Client: The target is a DUF3501 domain-containing protein from Pseudomonadota: MPKDRRSITRDDIMDLADYELIRKDKRQESILAKKYSRLAIGPHAMITFESWDSMWLQIQEMLRIEKGGDEQLADELAAYNPMVPNGSELTATLMFEIENPERRDAFLRTIGGVESHIFLTIGNVRIAARPEQDVERTSASGKASAVHFLHFAMDDAALAAWHDAGNVAMVQITHPAYGHAALIGPETRNYLTRACL

The starting design is a nanobody: QVQLVESGGGLVQAGGSLRLSCAASGRTFIIYSMAWFRRAPGKEREFVAAIRMIGRSTYYTDSVKGRFTISRDHAKNTVSLQMNSLRPEDTAVYYCAALSLLGYSDEDDVSWGQGTRVTVSA

Modelled complex:
């Protein structure tokens, strides 16, 4: 990934009129990318790996909808830049998808602390997810959040393991009440290498 | 799909206060932002306030800054709009909106409530 795509700057943001001209194509590109950036982890969890492009599109859409000008732009850049991969990490949004609200609430109460049970494994290298600061995780009542913003920091050994196609890569959740894993197949791995690393 | 139900509208004299509430149900896990919009008689729907899922960022249209406060209860997926120092110009139908995560291919990413009417008498 080019070094100039490790953060989003004010110069990267299109004004609304120009953005409208390309919006449909950019949204279609995002939909196609999600074929490779998204993994189901068991019956209730979906992880979506984030990229410069996904965070850029999120910022542009928020500015388009809310039209808050330069003050909003500064806040959007500050909010979403931490989720732009820096070349030595994967970043992700993990969601627990249960449509029935009562069932979702009951489930989330069973998986308190889940944010410390999420791992990226590459061969024999294991990387604990690091949750975003200032984002609610498990409440004082023990109820987990339905949405988690995660970093999988990769040192040189982890990066070398990632680039060795002989290593199996997977995402694991190891909570006693929710133990599941998802393999990162070659198409997703190639995509993440190009978009995030 | 996200379902949104507003409450708390009504009639109030100028200078008074109201608190609007919005309960979200269904696929709330796809929401990146919750917002309030309003539509005054004879006007187009306009943005009022929004709050983000990441961080604590809030945004307000200029005409309500310092008077309105948006807040969110993460545990309950509810959003409230505290409206103080109300003016006759704030008379409108107020709509709760959920701005969803990108990548759902078949619809716009904004879900709307039915609206709650606020009338501010002189």
């Amino acid at each position: 990934m080019p070094k100039d795509r490790r953060s989003i700057t004010r110069d990267d943001i299109m004004d609304l009129a120009d953005y409208e001209l390309i919006r449909k194509d950019k949204r279609q590109e995002s939909i196609l990318a999600k074929k490779y950036s998204r993994l189901a982890i068991g019956p209730h969890a979906m992880i979506t790996f984030e990229s410069w492009d996904s965070m850029w599109l999120q910022i542009q859409e928020m500015l388009r909808i809310e039209k808050g000008g330069d003050e909003q732009l500064a806040d959007e850049l500050a909010a979403y830049n931490p989720m732009v991969p820096n070349g030595s990490e994967l970043t992700a949004t993990l969601m627990f998808e249960i449509e029935n609200p009562e069932r979702r609430d009951a489930f989330l109460r069973t998986i308190g602390g889940v944010e410390s049970h999420i791992f990226l494994t590459i061969g024999n290298v294991r990387i604990a997810a690091r949750p975003e600061q200032d984002v609610e995780r498990t409440s004082a009542s023990g109820k987990a959040s339905a949405v988690h913003f995660l970093h999988f920091a990769m040192d040189d050994a982890a990066l070398a393991a990632w680039h060795d196609a002989g290593n199996v890569a997977m995402v694991q959740i190891t909570h006693p009440a929710y133990g599941h894993a998802a393999l990162i197949g070659p198409e997703t791995r190639n995509y993440l290498t190009r978009a995030c690393l | 799909q996200v379902q949104l139900v507003e409450s708390g509208g009504g009639l109030v004299q100028a200078g008074g206060s109201l608190r609007l509430s919005c309960a979200a149900s269904g696929r709330t896990f796809i929401i990146y932002s919750m917002a309030w919009f309003r539509r005054a008689p004879g006007k187009e729907r306009e943005f009022v306030a929004a709050i983000r899922m990441i961080g604590r960022s809030t945004y307000y249209t200029d005409s309500v800054k310092g008077r309105f406060t948006i807040s969110r209860d993460h545990a309950k997926n509810t959003v409230s709009l505290q409206m103080n120092s109300l003016r006759p110009e704030d008379t409108a139908v107020y709509y709760c909106a959920a701005l969803s995560l990108l990548g759902y291919s078949d619809e716009d990413d904004v879900s709307w409530g039915q609206g709650t009417r606020v009338t501010v008498s002189a």

How does it sit?

Consultant: All structures and outcomes here are computed, and no experiment supports them. Numbering is sequential along each chain, with no antibody scheme. The binder's CDR3 lies against the target helix bearing Leu57, Gln58, Glu61, Met62 and Ile65. CDR1 reaches target Met95, Glu97 and Arg104, while Arg52 in CDR2 forms salt bridges with target Glu66 and Glu76.

Client: What does glutamine in place of Asp109 do?

Consultant: This CDR3 aspartate pairs with target Arg27 but sits near the like-charged Glu61. Predicted binding is essentially unchanged, so the start remains the working design. Glutamine makes no steady contact, and losing both an attraction and a repulsion may even out.

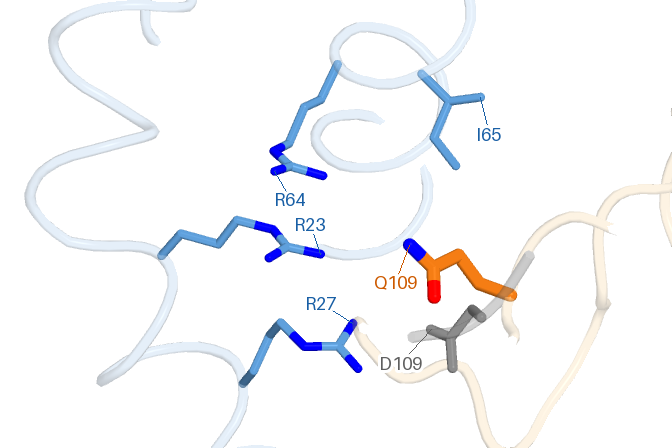
Glutamine (orange) in place of Asp109 (gray), with target Arg23, Arg27, Arg64 and Ile65 in blue. These views use one predicted model apiece and draw its polar contacts as dashes; the text counts only contacts that most of the models share.

Client: And valine in place of Tyr32?

Consultant: That CDR1 tyrosine only grazes target Gln58 and Tyr80. Computed binding goes up, making this the working design. Valine rests against target Met62, and binder Tyr104 gains a hydrogen bond to target Thr48. A compact nonpolar group probably fits more easily beside the methionine.

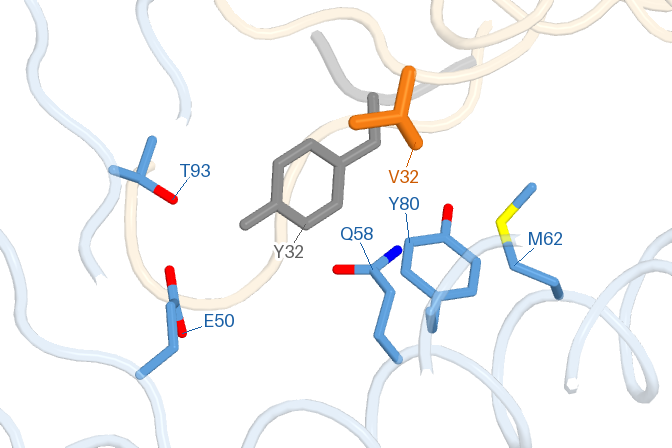
Valine in place of Tyr32, with target Gln58, Met62 and Tyr80.

Client: Methionine in place of Ile30?

Consultant: The isoleucine, also in CDR1, leans on target Met95. The design scores level with the working design and is set aside. Methionine hardly reaches Met95, which suggests that this contact is dispensable.

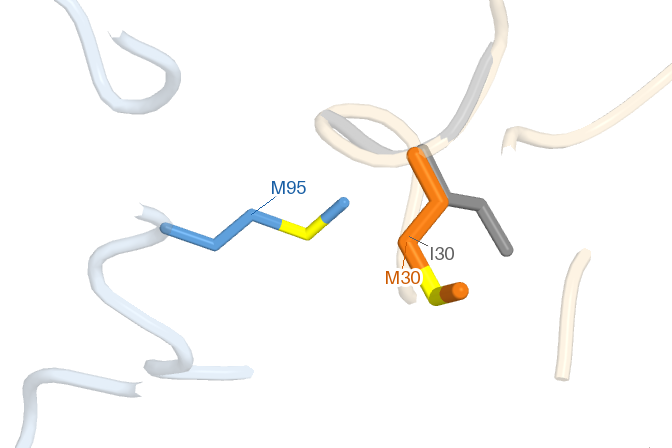
Methionine in place of Ile30, with target Met95.

Client: What about arginine in place of Phe29?

Consultant: This CDR1 ring lies against target Met95, Glu97, Arg104 and Ala146. Predicted binding is reduced, so phenylalanine stays. Arginine forms a salt bridge with Glu97 but gives up the other partners, and its charge may be unwelcome near Arg104.

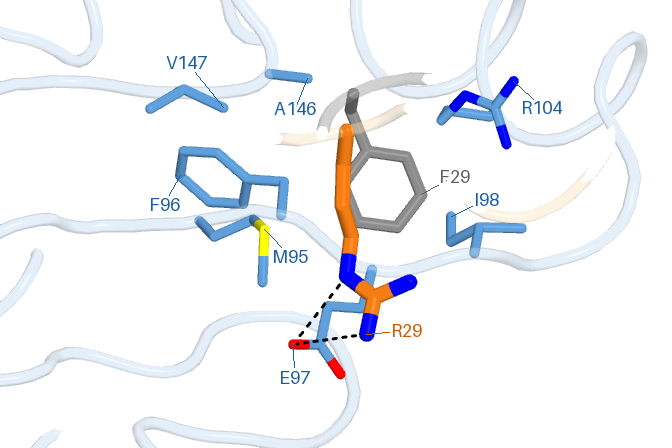
Arginine in place of Phe29, with target Met95, Glu97, Arg104 and Ala146.

Client: Suppose we combine tyrosine in place of Val32, proline in place of Leu102 and alanine in place of Val110?

Consultant: Val32 touches target Met62. In CDR3, Leu102 covers target Leu57, Gln58 and Glu61, and Val110 meets target Ile65. Predicted binding is about the same, and none is kept. Tyrosine now contacts target Gln58, Met62, Tyr80 and Phe149, while proline loses Glu61 and alanine loses Ile65. Gains may offset losses, but the effects cannot be separated.

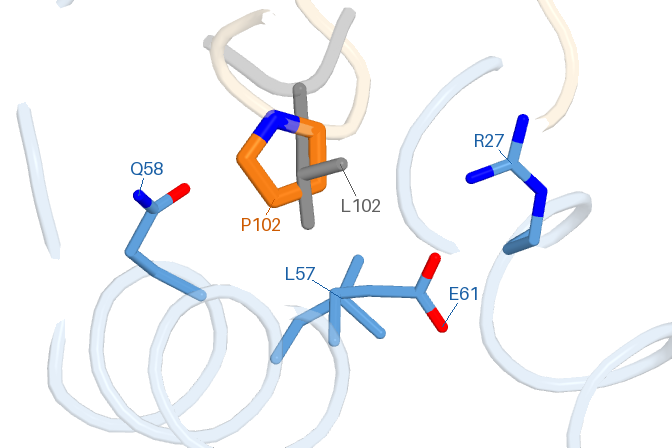
Proline in place of Leu102, with target Leu57, Gln58 and Glu61.

Client: How does valine in place of Phe29 fare?

Consultant: It removes the ring from the target patch around Met95 and Glu97. Computed binding holds steady, and the working design stands. Valine only brushes Met95, but binder Thr28 picks up Glu97, perhaps compensating.

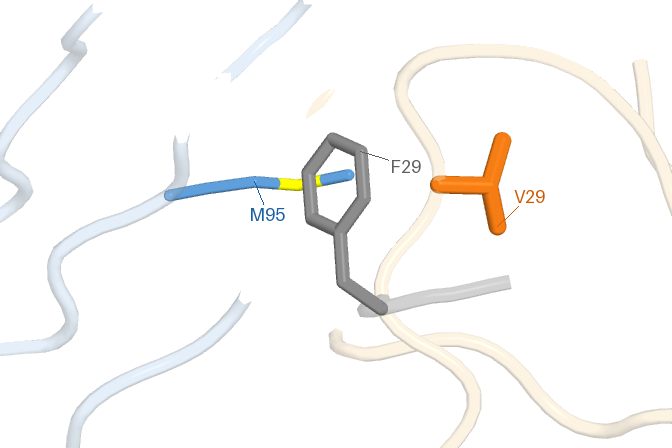
Valine in place of Phe29 near target Met95, with the old binder laid onto the new pose.

Client: Take tryptophan in place of Gly26, threonine in place of Tyr59 and tyrosine in place of Asp109.

Consultant: The Gly26 backbone in CDR1 hydrogen-bonds to target Arg104, Tyr59 in CDR2 hydrogen-bonds to target Asp75, and Asp109 pairs with target Arg27. The combination is predicted to diminish binding greatly and is dropped. The binder cannot be placed reliably, so there are no contacts to show which replacement is responsible.

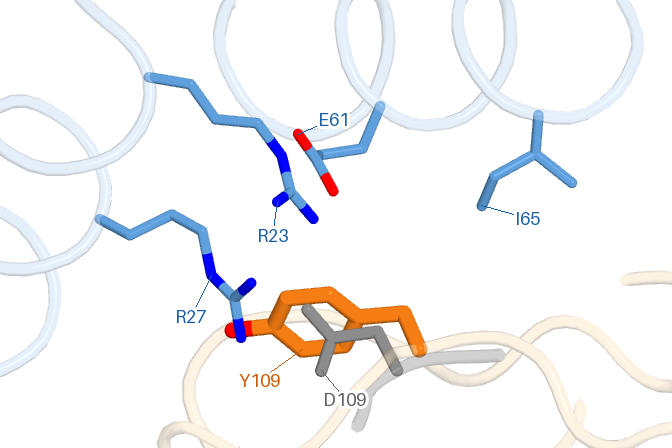
Tyrosine in place of Asp109, with target Arg23, Arg27, Glu61 and Ile65.

Client: Tryptophan in place of Phe29?

Consultant: Phenylalanine still spans target Met95, Glu97, Arg104 and Ala146. The replacement is computed to be neutral and is not adopted. Tryptophan extends to target Ile98, Glu99 and Val147 as well, but the binder's own Arg27 loses its salt bridge to Glu99, possibly cancelling the benefit.

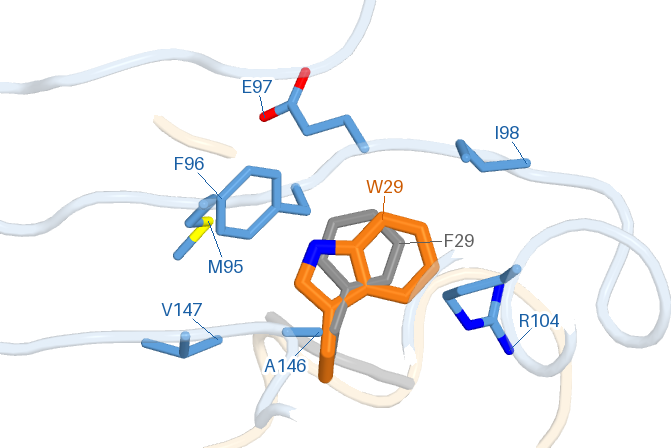
Tryptophan in place of Phe29, with target Met95, Glu97, Ile98 and Arg104.

Client: And phenylalanine in place of Asp109?

Consultant: The aspartate is drawn to target Arg27 while lying close to the acidic Glu61. Predicted binding is greatly improved, and this becomes the working design. The ring settles onto target Glu61, Met62 and Ile65, and binder Asp106 gains a salt bridge to target Lys34. Since glutamine also removes the charge without helping, the added nonpolar packing is the likely cause.

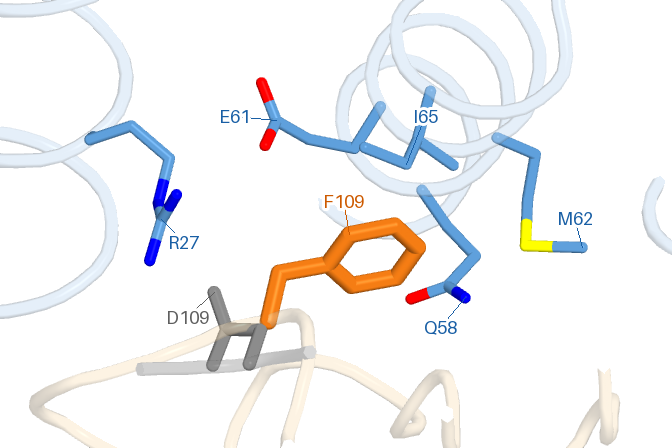
Phenylalanine in place of Asp109, with target Arg27, Glu61, Met62 and Ile65.

Client: What happens with isoleucine in place of Leu99?

Consultant: This CDR3 leucine sits on target Met62, Ile65 and Glu66. Computed binding goes down, so leucine is retained. Isoleucine loses Ile65, perhaps because branching next to the backbone fits this helix less well.

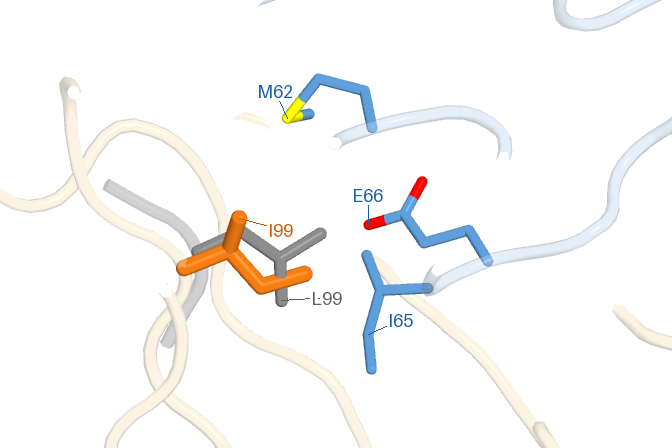
Isoleucine in place of Leu99, with target Met62, Ile65 and Glu66.

Client: Proline in place of Leu102, on its own?

Consultant: Besides covering target Leu57, Gln58 and Glu61, the leucine now makes a backbone hydrogen bond to Gln58. The design scores far below the working design and is discarded. Proline loses that bond and the Glu61 contact, plausibly because it restricts the backbone and has no amide hydrogen. The earlier combination containing proline has no such bond to lose, which may explain its milder result.

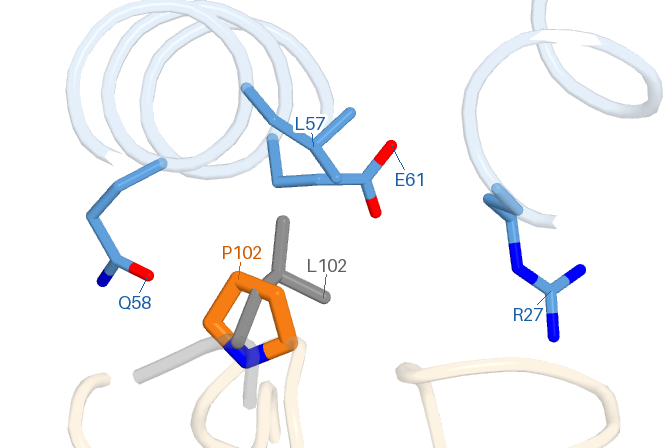
Proline in place of Leu102, with target Arg27, Leu57, Gln58 and Glu61.

Client: How about tyrosine in place of Phe109?

Consultant: The phenylalanine lies across target Glu61, Met62 and Ile65. The replacement is computed to be strongly unfavorable, so Phe109 stays. Tyrosine leaves that patch for target Arg27, probably because its hydroxyl is costly to bury there.

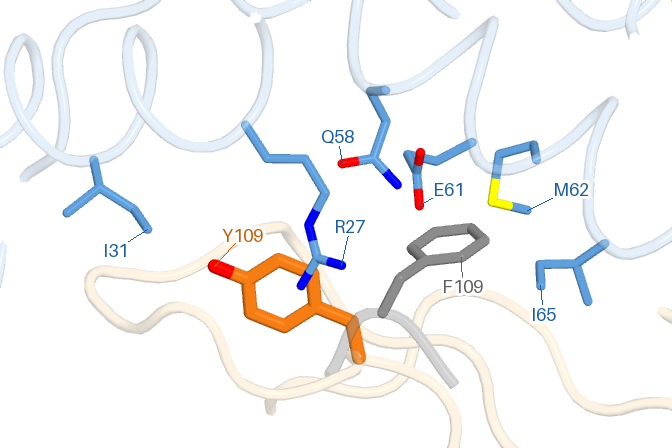
Tyrosine in place of Phe109, with target Arg27, Glu61, Met62 and Ile65.

Client: Glycine in place of Leu102?

Consultant: That strips away the side chain covering target Leu57, Gln58 and Glu61. Predicted binding is about unchanged, and leucine remains. Glycine makes backbone hydrogen bonds to target Lys34 and Gln58, while binder Phe109 takes up Leu57 and Gln58. The backbone seems to matter more here than the side chain.

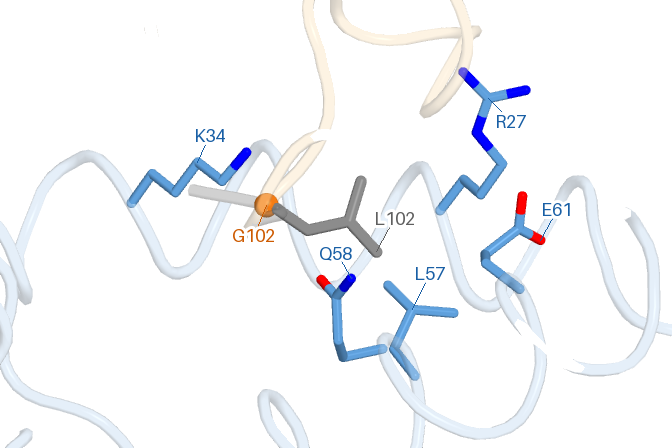
Glycine in place of Leu102, with target Lys34, Leu57, Gln58 and Glu61.

Client: Consider serine in place of Ile30, glycine in place of Arg56 and tyrosine in place of Leu101.

Consultant: Ile30 touches target Met95 and Val147, Arg56 in CDR2 has no steady partner, and Leu101 in CDR3 meets target Gln58 and Thr93. Together the replacements are predicted to boost binding, and all three enter the working design. Tyrosine lies against target Met95 and Phe149, serine skims Met95, and glycine stays out of contact. Aromatic packing is a plausible contributor, though no design isolates it.

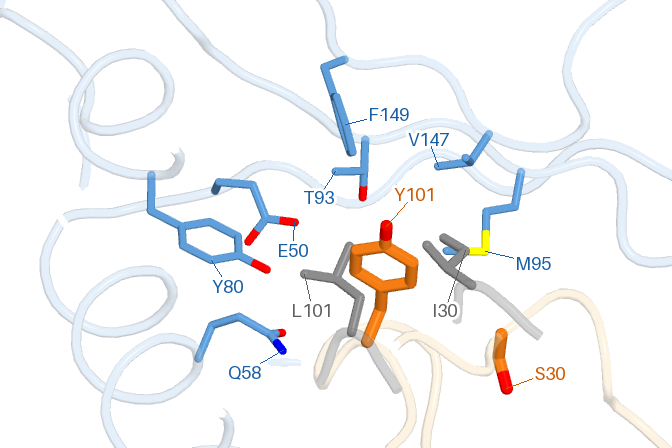
Tyrosine in place of Leu101 and serine in place of Ile30, with target Thr93, Met95, Val147 and Phe149.

Client: Tryptophan in place of Glu107?

Consultant: This CDR3 glutamate only just reaches target Arg27. Computed binding stays level, so the replacement is left out. Tryptophan merely grazes target Arg27 and Ile31, apparently too far out for its bulk to count.

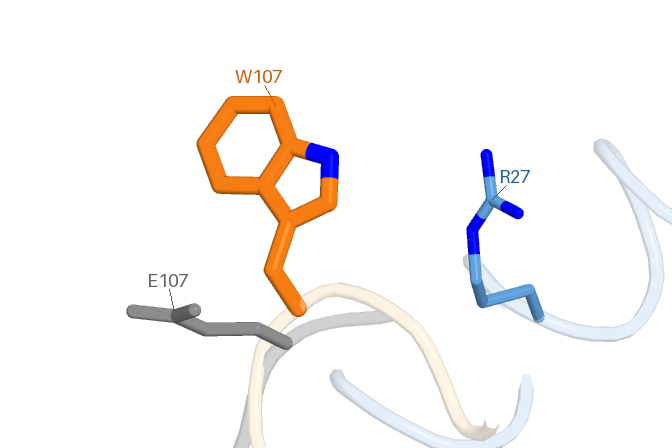
Tryptophan in place of Glu107, with target Arg27.

Client: What of valine in place of Ala35, tyrosine in place of Ala98 and histidine in place of Tyr101?

Consultant: Ala35 in CDR1 rests on target Ile65, which Ala98 in CDR3 brushes, and Tyr101 covers target Met95 and Phe149. Predicted binding is reduced, and none carries forward. The larger residues at 35 and 98 find no new partners. Histidine hydrogen-bonds to target Glu50 and Thr93 but loses Phe149, while binder Tyr104 loses its own bond to Thr93. Either that trade or crowding at the former alanines could be responsible.

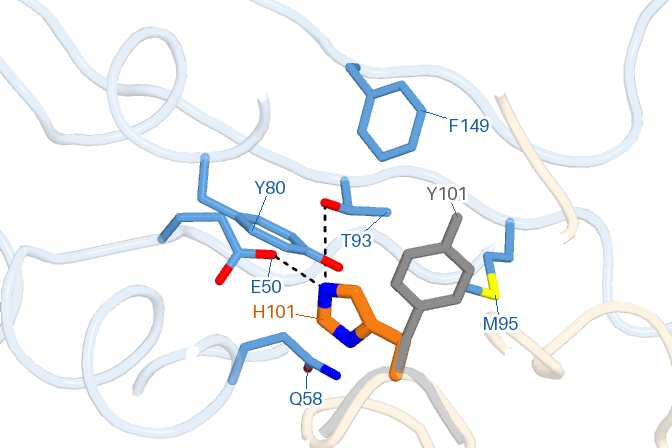
Histidine in place of Tyr101, with target Glu50, Thr93, Met95 and Phe149.

Client: And isoleucine in place of Leu99 in this working design?

Consultant: Here leucine contacts target Glu61, Met62 and Ile65. The replacement is again computed to be unfavorable and is dropped. Isoleucine keeps Ile65 this time and exchanges Glu61 for Glu66, so losing Ile65 cannot explain both results. Shape may matter, but the contacts do not settle it.

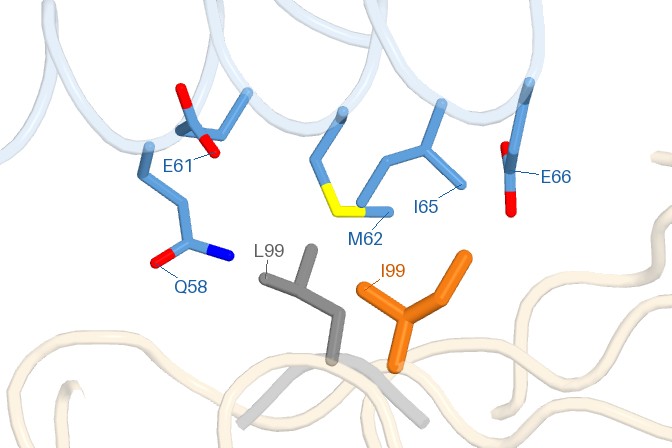
Isoleucine in place of Leu99, with target Glu61, Met62, Ile65 and Glu66.

Client: Glycine in place of Ser30, serine in place of Asp106 and phenylalanine in place of Glu107?

Consultant: Asp106 in CDR3 forms a salt bridge with target Arg38, while binder Ser30 and Glu107 lightly touch target Met95 and Arg27, respectively. Computed binding goes down sharply, and the working design stands. Glycine still skims Met95, but neither new CDR3 residue holds a contact. The lost salt bridge is a reasonable suspect, although the replacements cannot be judged separately.

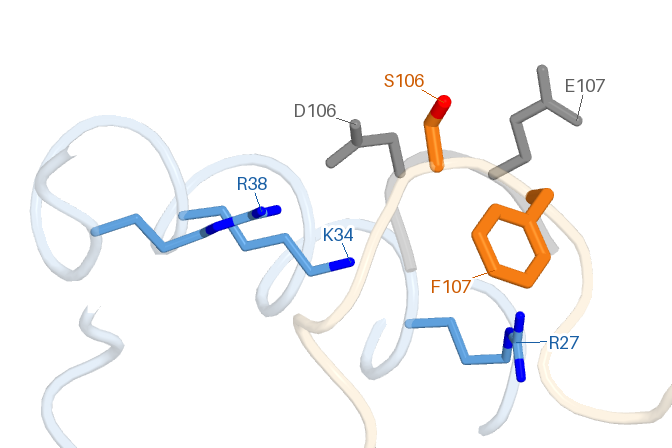
Serine in place of Asp106 and phenylalanine in place of Glu107, with target Arg27, Lys34 and Arg38.

Client: Which design ranks highest overall?

Consultant: The one carrying Ser30, Val32, Gly56, Tyr101 and Phe109. It has a confidently modelled interface and scores far above the start in predicted binding: QVQLVESGGGLVQAGGSLRLSCAASGRTFSIVSMAWFRRAPGKEREFVAAIRMIGGSTYYTDSVKGRFTISRDHAKNTVSLQMNSLRPEDTAVYYCAALSYLGYSDEDFVSWGQGTRVTVSA

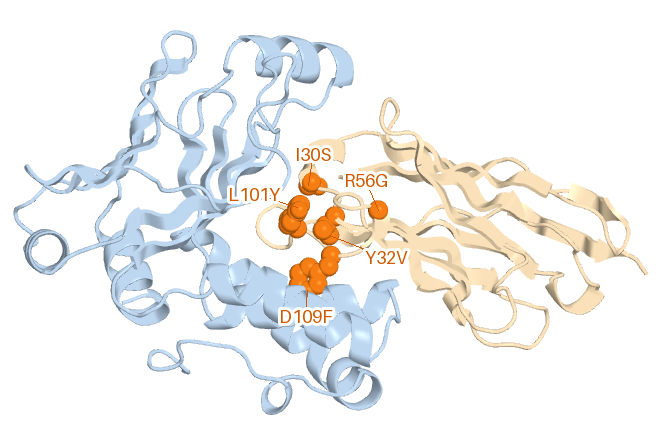
The final complex, with the target pale blue, the binder pale orange and side chains that differ from the start as orange spheres.

Client: So what does this target want from a binder?

Consultant: The predictions favor nonpolar side chains of particular shapes along the target helix from Leu57 to Ile65: valine at binder position 32, leucine at 99 and, above all, phenylalanine at 109. In the top design, that ring sits against target Arg27, Ser30, Leu57 and Glu61. Binder Tyr101 and Tyr104 cover the target's strands around Met95, and position 29 accepts hydrophobic residues from valine to tryptophan.

Around this core, the predictions favor keeping the backbone hydrogen bond from binder position 102 to target Gln58. The top design also holds salt bridges from binder Arg52 to target Glu66 and Glu76, and from binder Asp106 to target Arg38, though neither residue is varied alone. Extra bulk at binder position 107 brings no predicted gain, and the choices to avoid are arginine at 29, isoleucine at 99, proline at 102 and tyrosine at 109.